Substitutions in a minibinder against ribosome-binding factor A

The binder covers a helix near the C-terminus of bacterial ribosome-binding factor A and reaches onto the neighbouring strands. This helix presents a row of nonpolar side chains bordered by charged and polar ones, many of them acidic. All structures and outcomes here are computational predictions, and none has been tested experimentally.

Target sequence: MAARPMHANPDLAGIWEKPRRRPARVADTIKTEIALLLLRKIKDPRLTQVTITNVSVTDDLAMARVFYSVYEDAAAEEAGQGLLKATGFIRSHLAHVLSMRHVPKLLFLYDESLRRQADMERLFHEIEQEDGSKTD

Starting binder, 90 residues: QLSKDIRGKANLEKFKTEEEVIAFQEEAVRQLMEVLPDNPNAMREVRVLEKAARISKRLARRGNRRLFTRLAKAWFKFFRGVLKQYFPNQ

Folding the sequences together gives this model.
């Protein structure tokens, strides 16, 4: 028998139990199902290193932004081409799983977060050298 | 979940003083920490924004306008990337 969390203040209980909005639920399903397809069904060698990192769906459910990463940045364009080629197969699968007549259009976007973070960390280093050297 | 003020002011040119920029950065980080999903990558990005805001505050206190402006430009570019990736339409 699993233990339940400590009792929460009644004013806070609704925060933890709020139903997720439909775009968020659809986004979660899309992320999971694409990851499963990449692992089990899609054999395109361009996609062997692809990880789906985030999915967001517009409120009208018309568009899903699907962010992906690859182990080596140099493979990003090739992976994007593979995902584009697989789009019809992926949407067909999603139509079945989501029981939707009109599945969201998929836009595959390379996840720039690692580059963003590296660029900022480099800038932090440069600033510390310039600002710190003034006090030397 | 993010206020429309935060989304509508995601550019450095919307601000007239360093104090206004710092106040915006601190509020934006506060809102992001409150609403981001349980996602380790998203939290790492917010920590980068938070660190940059702390450095910005130090640079302003020391009067280093050049480095402040350079970091502020980078901060807003980073912040727009975060908004695009995690909050494209709320």
């Amino acid at each position: 028998m699993a233990a339940r969390p400590m009792h929460a203040n009644p004013d806070l209980a609704g925060i933890w139990e709020k139903p997720r909005r439909r775009p968020a639920r659809v986004a979660d399903t899309i992320k999971t199902e694409i990851a499963l397809l990449l692992l089990r069904k899609i054999k395109d060698p361009r996609l062997t290193q692809v990880t789906i990192t985030n999915v967001s769906v517009t409120d009208d459910l018309a568009m899903a932004r699907v962010f992906y990463s690859v182990y080596e940045d140099a493979a990003a364009e090739e992976a994007g081409q593979g995902l584009l080629k697989a789009t019809g197969f992926i949407r067909s699968h999603l139509a079945h799983v989501l029981s939707m007549r009109h599945v969201p259009k998929l836009l595959f976007l390379y996840d720039e977060s690692l580059r963003r973070q590296a660029d900022m960390e480099r800038l932090f280093h440069e600033i510390e050298q310039e600002d710190g050297s003034k006090t030397d | 979940q993010l206020s429309k003020d935060i989304r509508g002011k995601a550019n450095l040119e919307k601000f007239k003083t360093e104090e206004e920029v710092i106040a915006f950065q601190e509020e934006a980080v506060r809102q992001l920490m409150e609403v981001l999903p349980d996602n380790p990558n998203a939290m790492r990005e917010v920590r980068v924004l938070e660190k940059a805001a702390r450095i910005s505050k130090r640079l302003a206190r020391r009067g280093n306008r050049r480095l402040f402006t350079r970091l502020a430009k980078a901060w807003f570019k980073f912040f727009r990337g975060v908004l695009k990736q995690y909050f494209p339409n709320q």

Initially, the binder's second and third helices lie against target Met120, Leu123, Phe124 and Ile127, while binder arginines pair with target Glu126, Glu128, Glu130 and Asp131. Each mutant is compared with its parent, the best design up to that point.

1. The first mutant carries K51W+L59Q, both in helix 2, and the predicted outcome for binding is essentially no change. Trp51 still rests against target Phe124 but cannot form the salt bridge that Lys51 makes with target Glu121. Gln59 exchanges the leucine's contact with target Ile127 and Asp131 for a hydrogen bond to Asp131. The starting design remains the parent.

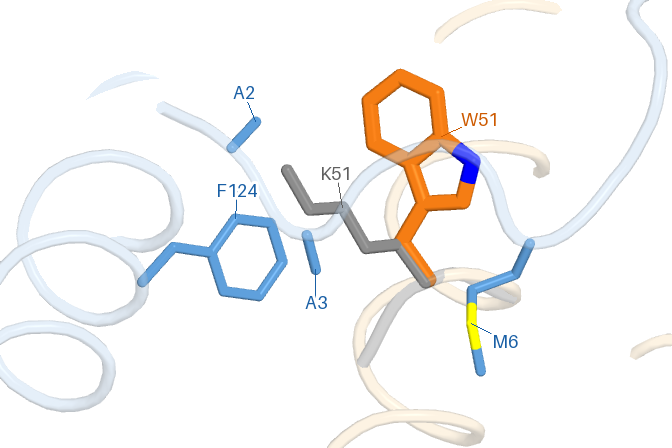
K51W near target Phe124 and Met6, with the old binder overlaid on the new pose; the old side chain is gray, the new one orange and target residues blue. Here and below, any dashes link polar atoms that lie close in one sampled model; only those that persist from model to model count as bonds in the text.

2. With L71Q in helix 3, predicted binding stays about where it was. Glutamine touches target Phe124 and Ile127 just as leucine does, which suggests that this nonpolar site can accommodate a polar side chain of similar size. Elsewhere, binder Arg70 gains a salt bridge to target Glu130, while binder Asn41 and Lys51 lose their polar links. The substitution is not kept.

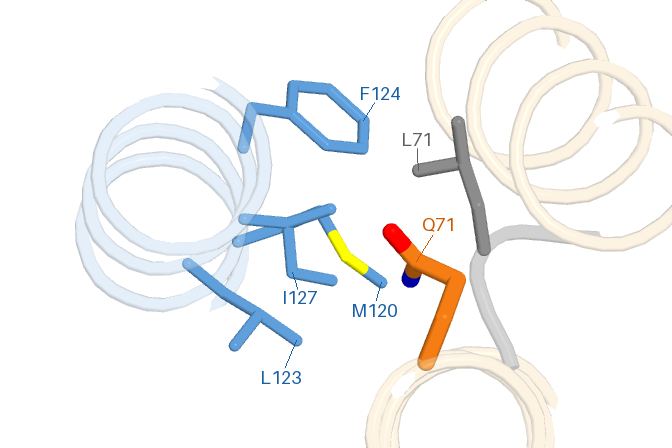
L71Q beside target Met120, Leu123, Phe124 and Ile127.

3. The G81D mutant is expected to bind on par with the parent. Gly81, in helix 3, only grazes target Arg116. Aspartate makes fuller contact but forms no salt bridge, despite the opposite charges. Binder Arg70 replaces Arg66 as the partner of target Glu130, and the parent is retained.

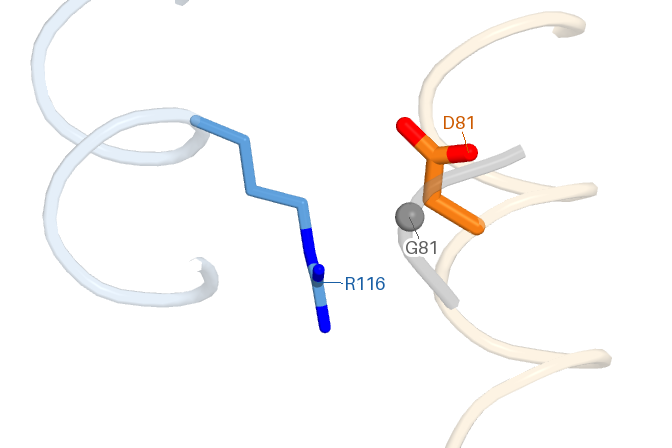
G81D beside target Arg116.

4. Modelling suggests that Q31I+L83R enhances recognition of the target. Neither Gln31 in helix 1 nor Leu83 in helix 3 makes lasting contact in the parent. In the mutant the binder sits differently: Ile31 meets target Ile15 and Trp16, and Arg83 touches Ile15 and forms a salt bridge with target Asp11. Binder Phe24 also reaches target Asn9, Asp11 and Leu12. Engaging this N-terminal segment probably accounts for the gain, though neither substitution can be credited alone. The mutant becomes the parent.

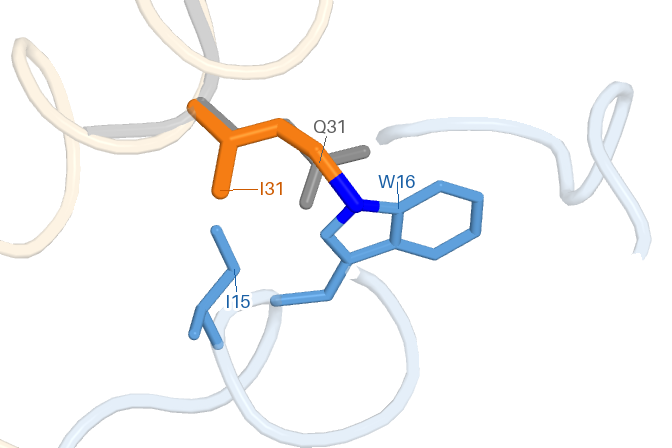
Q31I with target Ile15 and Trp16, the old binder overlaid on the new pose.

5. The K84S form is predicted to grip the target about as tightly as the parent. Lys84, late in helix 3, hydrogen-bonds to target Arg65 through its backbone, an interaction that does not require lysine. Serine preserves it and adds side-chain hydrogen bonding to the same arginine, while binder Asn41 loses its bonds to target Ser113 and Gln117. The substitution is not carried forward.

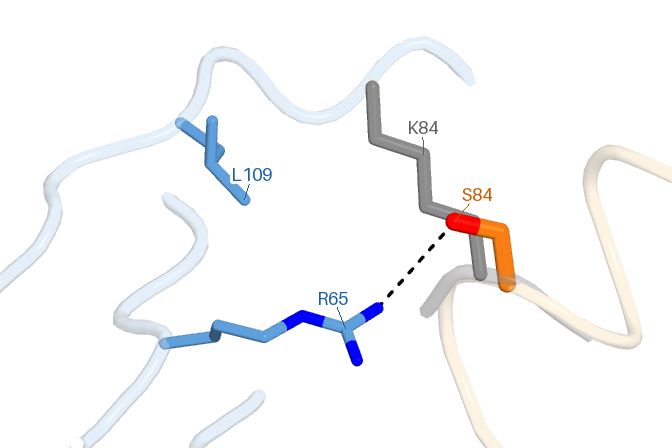
K84S near target Arg65 and Leu109.

6. The modelled grip of F15S+R58H is neither clearly tighter nor looser than before. Loop residue Phe15 only brushes target Asn9, so serine has little contact to forfeit. In helix 2, His58 replaces the arginine's salt bridges to target Glu128 and Asp131 with a hydrogen bond to Asp131. A full positive charge appears dispensable here, and the parent stands.

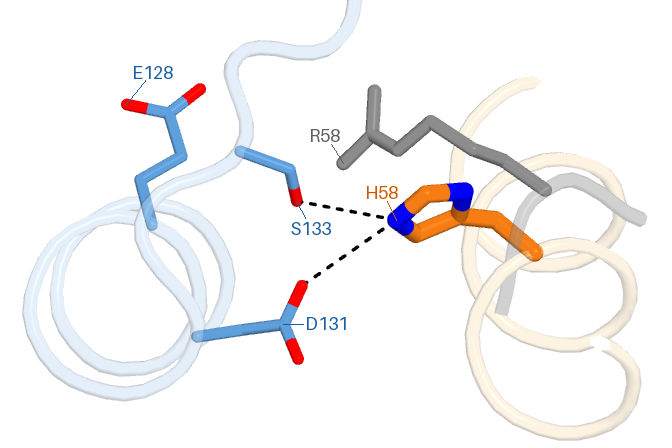
R58H near target Glu128, Asp131 and Ser133.

7. The next substitution is R62Y, and the computed outcome for binding is little change. Arg62, at the end of helix 2, forms a salt bridge with target Asp131, whereas tyrosine makes only glancing contact with target Asp136. That bridge may be partly redundant, since binder Arg58 also pairs with Asp131. Tyr62 is not adopted.

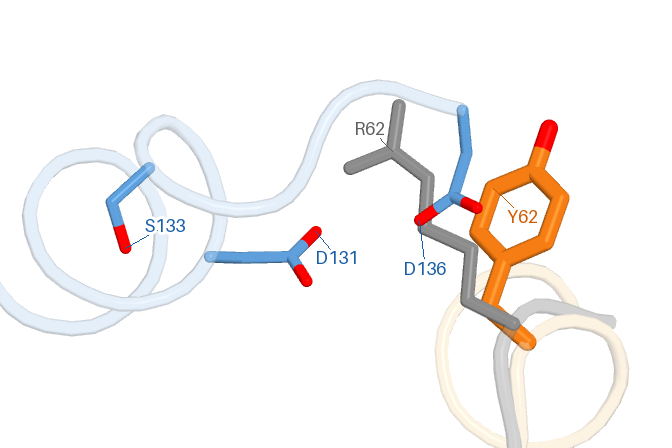
R62Y near target Asp131, Ser133 and Asp136.

8. With L59F+L67F, predicted binding again stays roughly level. The leucines, in helices 2 and 3, both lie against target Ile127 and Asp131, and Leu67 also touches target Glu130. The phenylalanines contact the same residues. There seems to be room for aromatic rings at this end of the interface but no benefit from them, and the leucines remain.

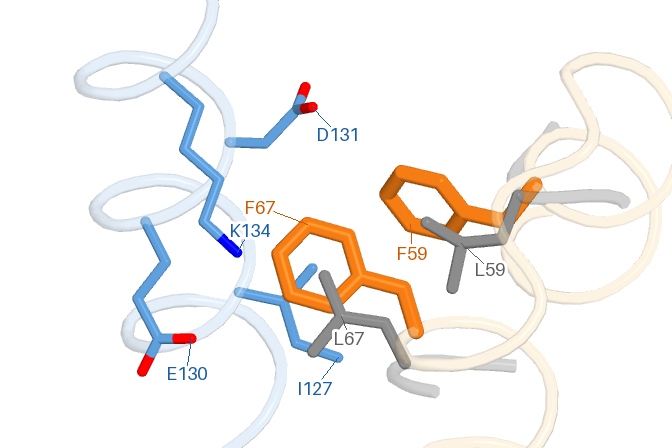
L59F and L67F around target Ile127, Glu130, Asp131 and Lys134.

9. The V35D+Q85K mutant is expected to bind more strongly than the parent. In the loop after helix 1, Asp35 touches target Trp16 as valine does. At the end of helix 3, Gln85 hydrogen-bonds to target Asp111 and Arg116. Lys85 instead forms a salt bridge with Asp111, keeps the contact with target Phe67 and the backbone bond to target Asn54, and adds side-chain contact with Asn54. The new charge pair is a plausible source of the gain, but Asp35 may also contribute. Both substitutions enter the parent.

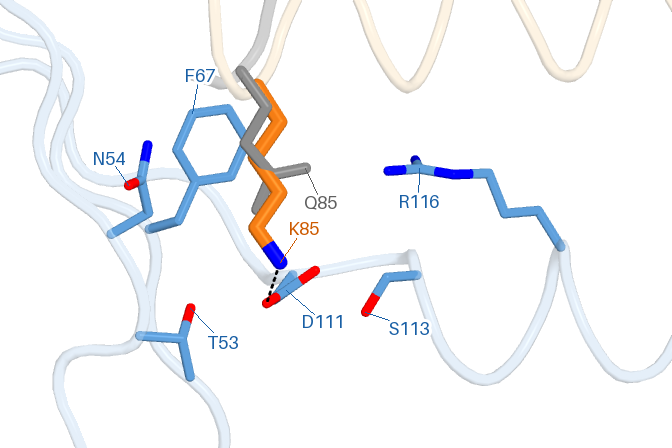
Q85K among target Asn54, Phe67, Asp111, Ser113 and Arg116.

10. The calculations indicate that I31R improves recognition of the target. Ile31 contacts target Ile15 and Trp16, while arginine retains only Trp16. Its long chain and positive tip can lie favorably against an aromatic ring, which may explain the result. Changes elsewhere could also matter: binder Lys9 reaches target Asp11, Val48 meets target Gln117, and Arg58 pairs with target Glu128. Arg31 is carried forward.

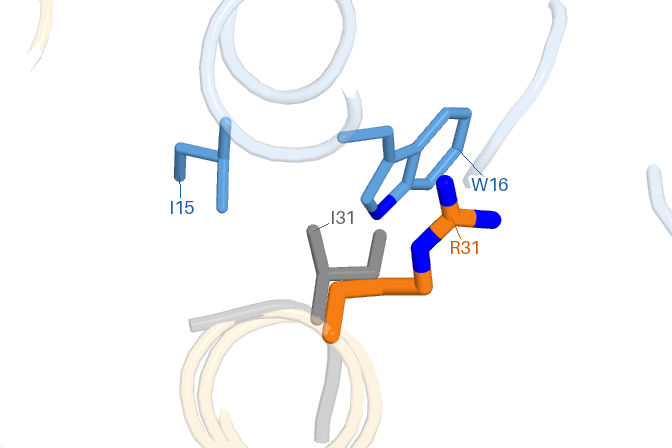
I31R with target Ile15 and Trp16, the old binder overlaid on the new pose.

11. The D35V+K85Q form, which restores the original residues at both positions, is predicted to grip the target less tightly. Asp35 now only skims target Trp16 and Lys18, and valine makes fuller contact with both and with target Glu17. Gln85, however, trades the salt bridge to target Asp111 and the hydrogen bond to target Ser113 for hydrogen bonds to Asp111 and Arg116. The result agrees with mutant 9 but still does not separate the two positions. The parent keeps Asp35 and Lys85.

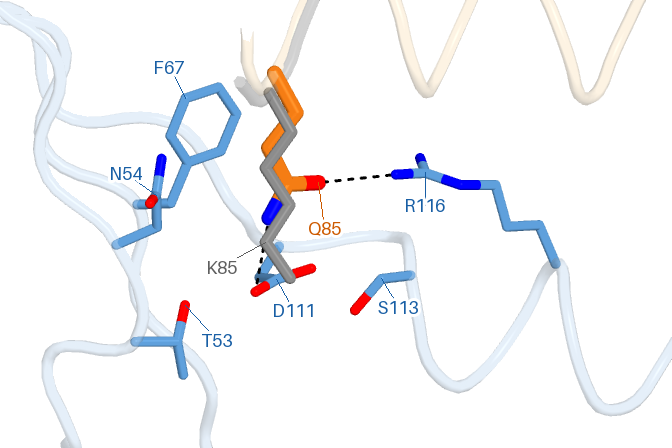
K85Q among target Asn54, Phe67, Asp111, Ser113 and Arg116.

12. The computed grip of D35Q+L71F is looser than the parent's. Gln35 goes beyond the aspartate's marginal contacts, touching target Ile15 and Trp16 and hydrogen-bonding to the Trp16 backbone. Phe71 adds target Met120 to the leucine's partners, Leu123, Phe124 and Ile127. These added contacts do not explain the decline. The ring may be too bulky for the site, or losing Asp35 may be costly, and neither substitution is kept.

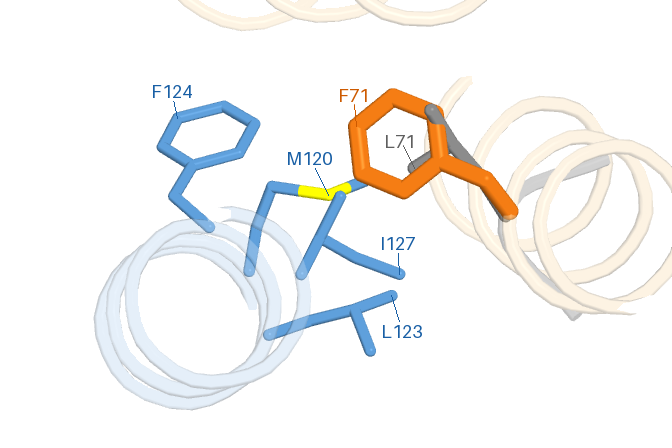
L71F against target Met120, Leu123, Phe124 and Ile127.

13. The pair R66K+L67K is introduced early in helix 3, and the predicted outcome for binding is a steep decline. Lys66 loses the arginine's salt bridge to target Glu130. Lys67 touches Glu130 and hydrogen-bonds to its backbone, but abandons target Ile127. The binder repositions, losing contacts with target Asp11 and Leu12. Since mutant 3 tolerates loss of the Arg66 bridge and mutant 8 tolerates phenylalanine at 67, replacing the nonpolar cover of Ile127 with a charge is the likelier cause, although it is not tested alone. The parent is retained.

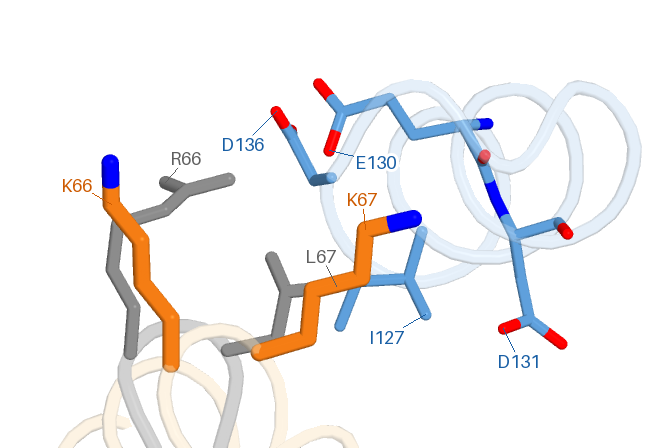
R66K and L67K near target Ile127, Glu130 and Asp131.

14. With R62H+R83K, predicted binding holds about steady. His62 hydrogen-bonds to target Asp131 in place of the salt bridge, consistent with the tolerance seen for tyrosine. Arg83 no longer has a stable target partner in this parent, and lysine finds none either, so the Asp11 salt bridge seen in mutant 4 appears unnecessary by this stage. Both arginines stay.

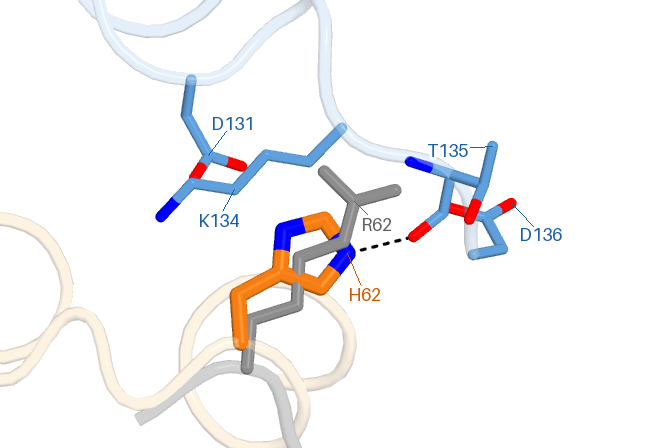
R62H near target Asp131, Lys134 and Asp136.

15. The R83H+K85E mutant is expected to bind much more weakly than the parent. Position 83 stays clear of the target with either residue. Glu85 gains a salt bridge to target Arg116, but puts a negative charge beside target Asp111 and loses the lysine's bonds to Asp111, Asn54 and Ser113. The binder moves, and its Lys9, Phe24 and Arg31 lose contacts with the N-terminal segment. Repulsion from Asp111 is the most likely explanation, though an effect of His83 is not excluded. The mutant is discarded.

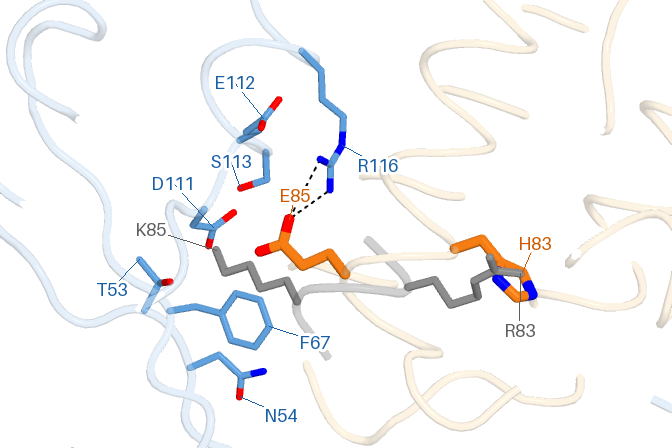
R83H+K85E, with target Asn54, Phe67, Asp111, Ser113 and Arg116.

16. Modelling suggests that E20W+F87A has little effect on recognition. In helix 1, Glu20 has no regular target contact, and tryptophan just reaches target Asp11 and Leu12. In the final loop, Phe87 lightly touches target Glu17 and Arg65, whereas Ala87 meets target Trp16 and bonds to Arg65 through its backbone. Both positions seem peripheral, and the parent is unchanged.

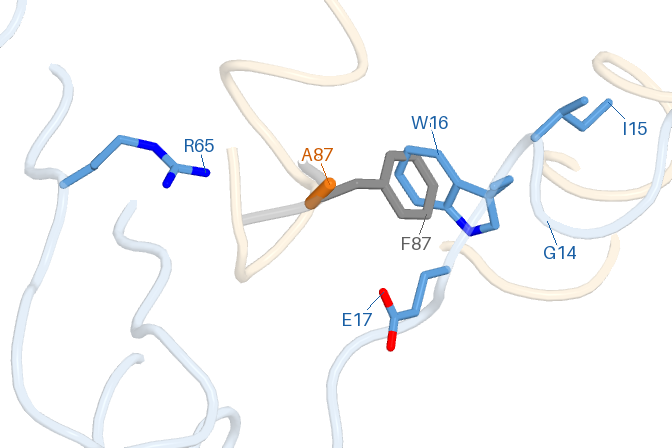
F87A near target Ile15, Trp16, Glu17 and Arg65.

17. The A74W form is predicted to grip the target far less tightly. Ala74, in the middle of helix 3, sits against target Met120. Tryptophan keeps that contact, touches target Arg116 and hydrogen-bonds to its backbone, but the binder is displaced and loses contacts with target Asp11, Leu12 and Trp16. The large ring probably prevents the helices from seating closely. Alanine is retained.

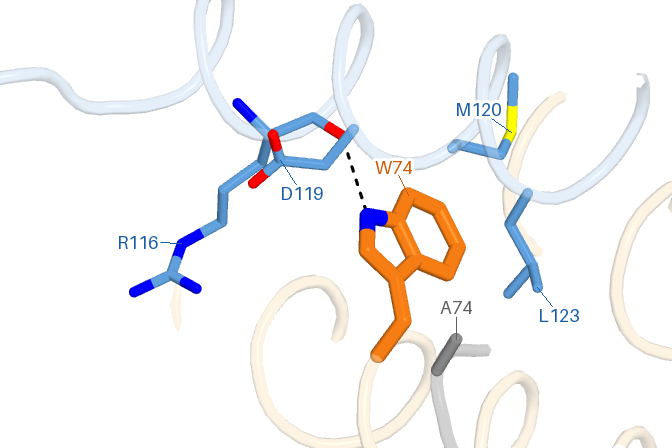
A74W beside target Arg116, Asp119, Met120 and Leu123.

The best design overall is mutant 10, which differs from the start by Q31R+V35D+L83R+Q85K. It is predicted to bind far better than the starting design, and its interface is modelled with confidence.

Final sequence: QLSKDIRGKANLEKFKTEEEVIAFQEEAVRRLMEDLPDNPNAMREVRVLEKAARISKRLARRGNRRLFTRLAKAWFKFFRGVRKKYFPNQ

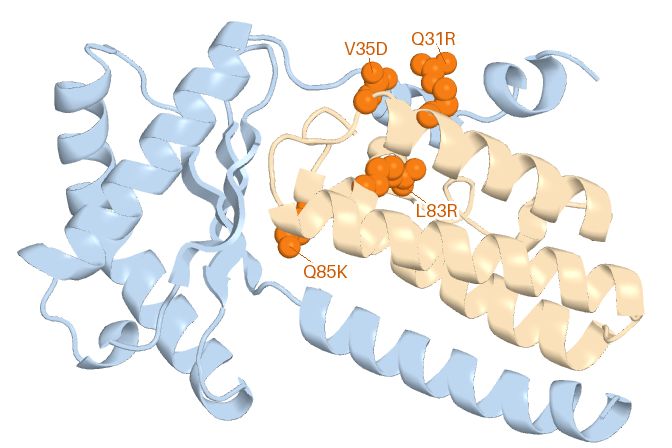
The final complex, with the target in pale blue, the binder in pale orange and side chains that differ from the start as orange spheres.

The predictions favor a close, largely nonpolar fit along target Met120, Leu123, Phe124 and Ile127. Binder Val48, Ala52, Ile55, Leu59, Leu67, Leu71, Ala74 and Phe78 supply it, although several of these are never varied. Position 74 appears to need a small side chain and position 67 a nonpolar one, while position 71 accepts leucine or glutamine. Binder arginines at 58, 62, 66 and 70 complement the acidic border, with 58 and 62 each tolerating replacement.

The predicted gains arise outside this core. They favor Arg31 against target Trp16, with binder Phe24 beside target Asp11 and Leu12, and Lys85 opposite target Asp111, accompanied by Asp35. The features to avoid are a bulky residue at 74 and, on the evidence of double mutants, an acid at 85, lysines at 66 and 67 together, and Phe71 combined with Gln35. Additional contacts alone are a poor guide, and all the largest predicted losses come with a repositioned binder that gives up part of its hold on the target's N-terminal segment.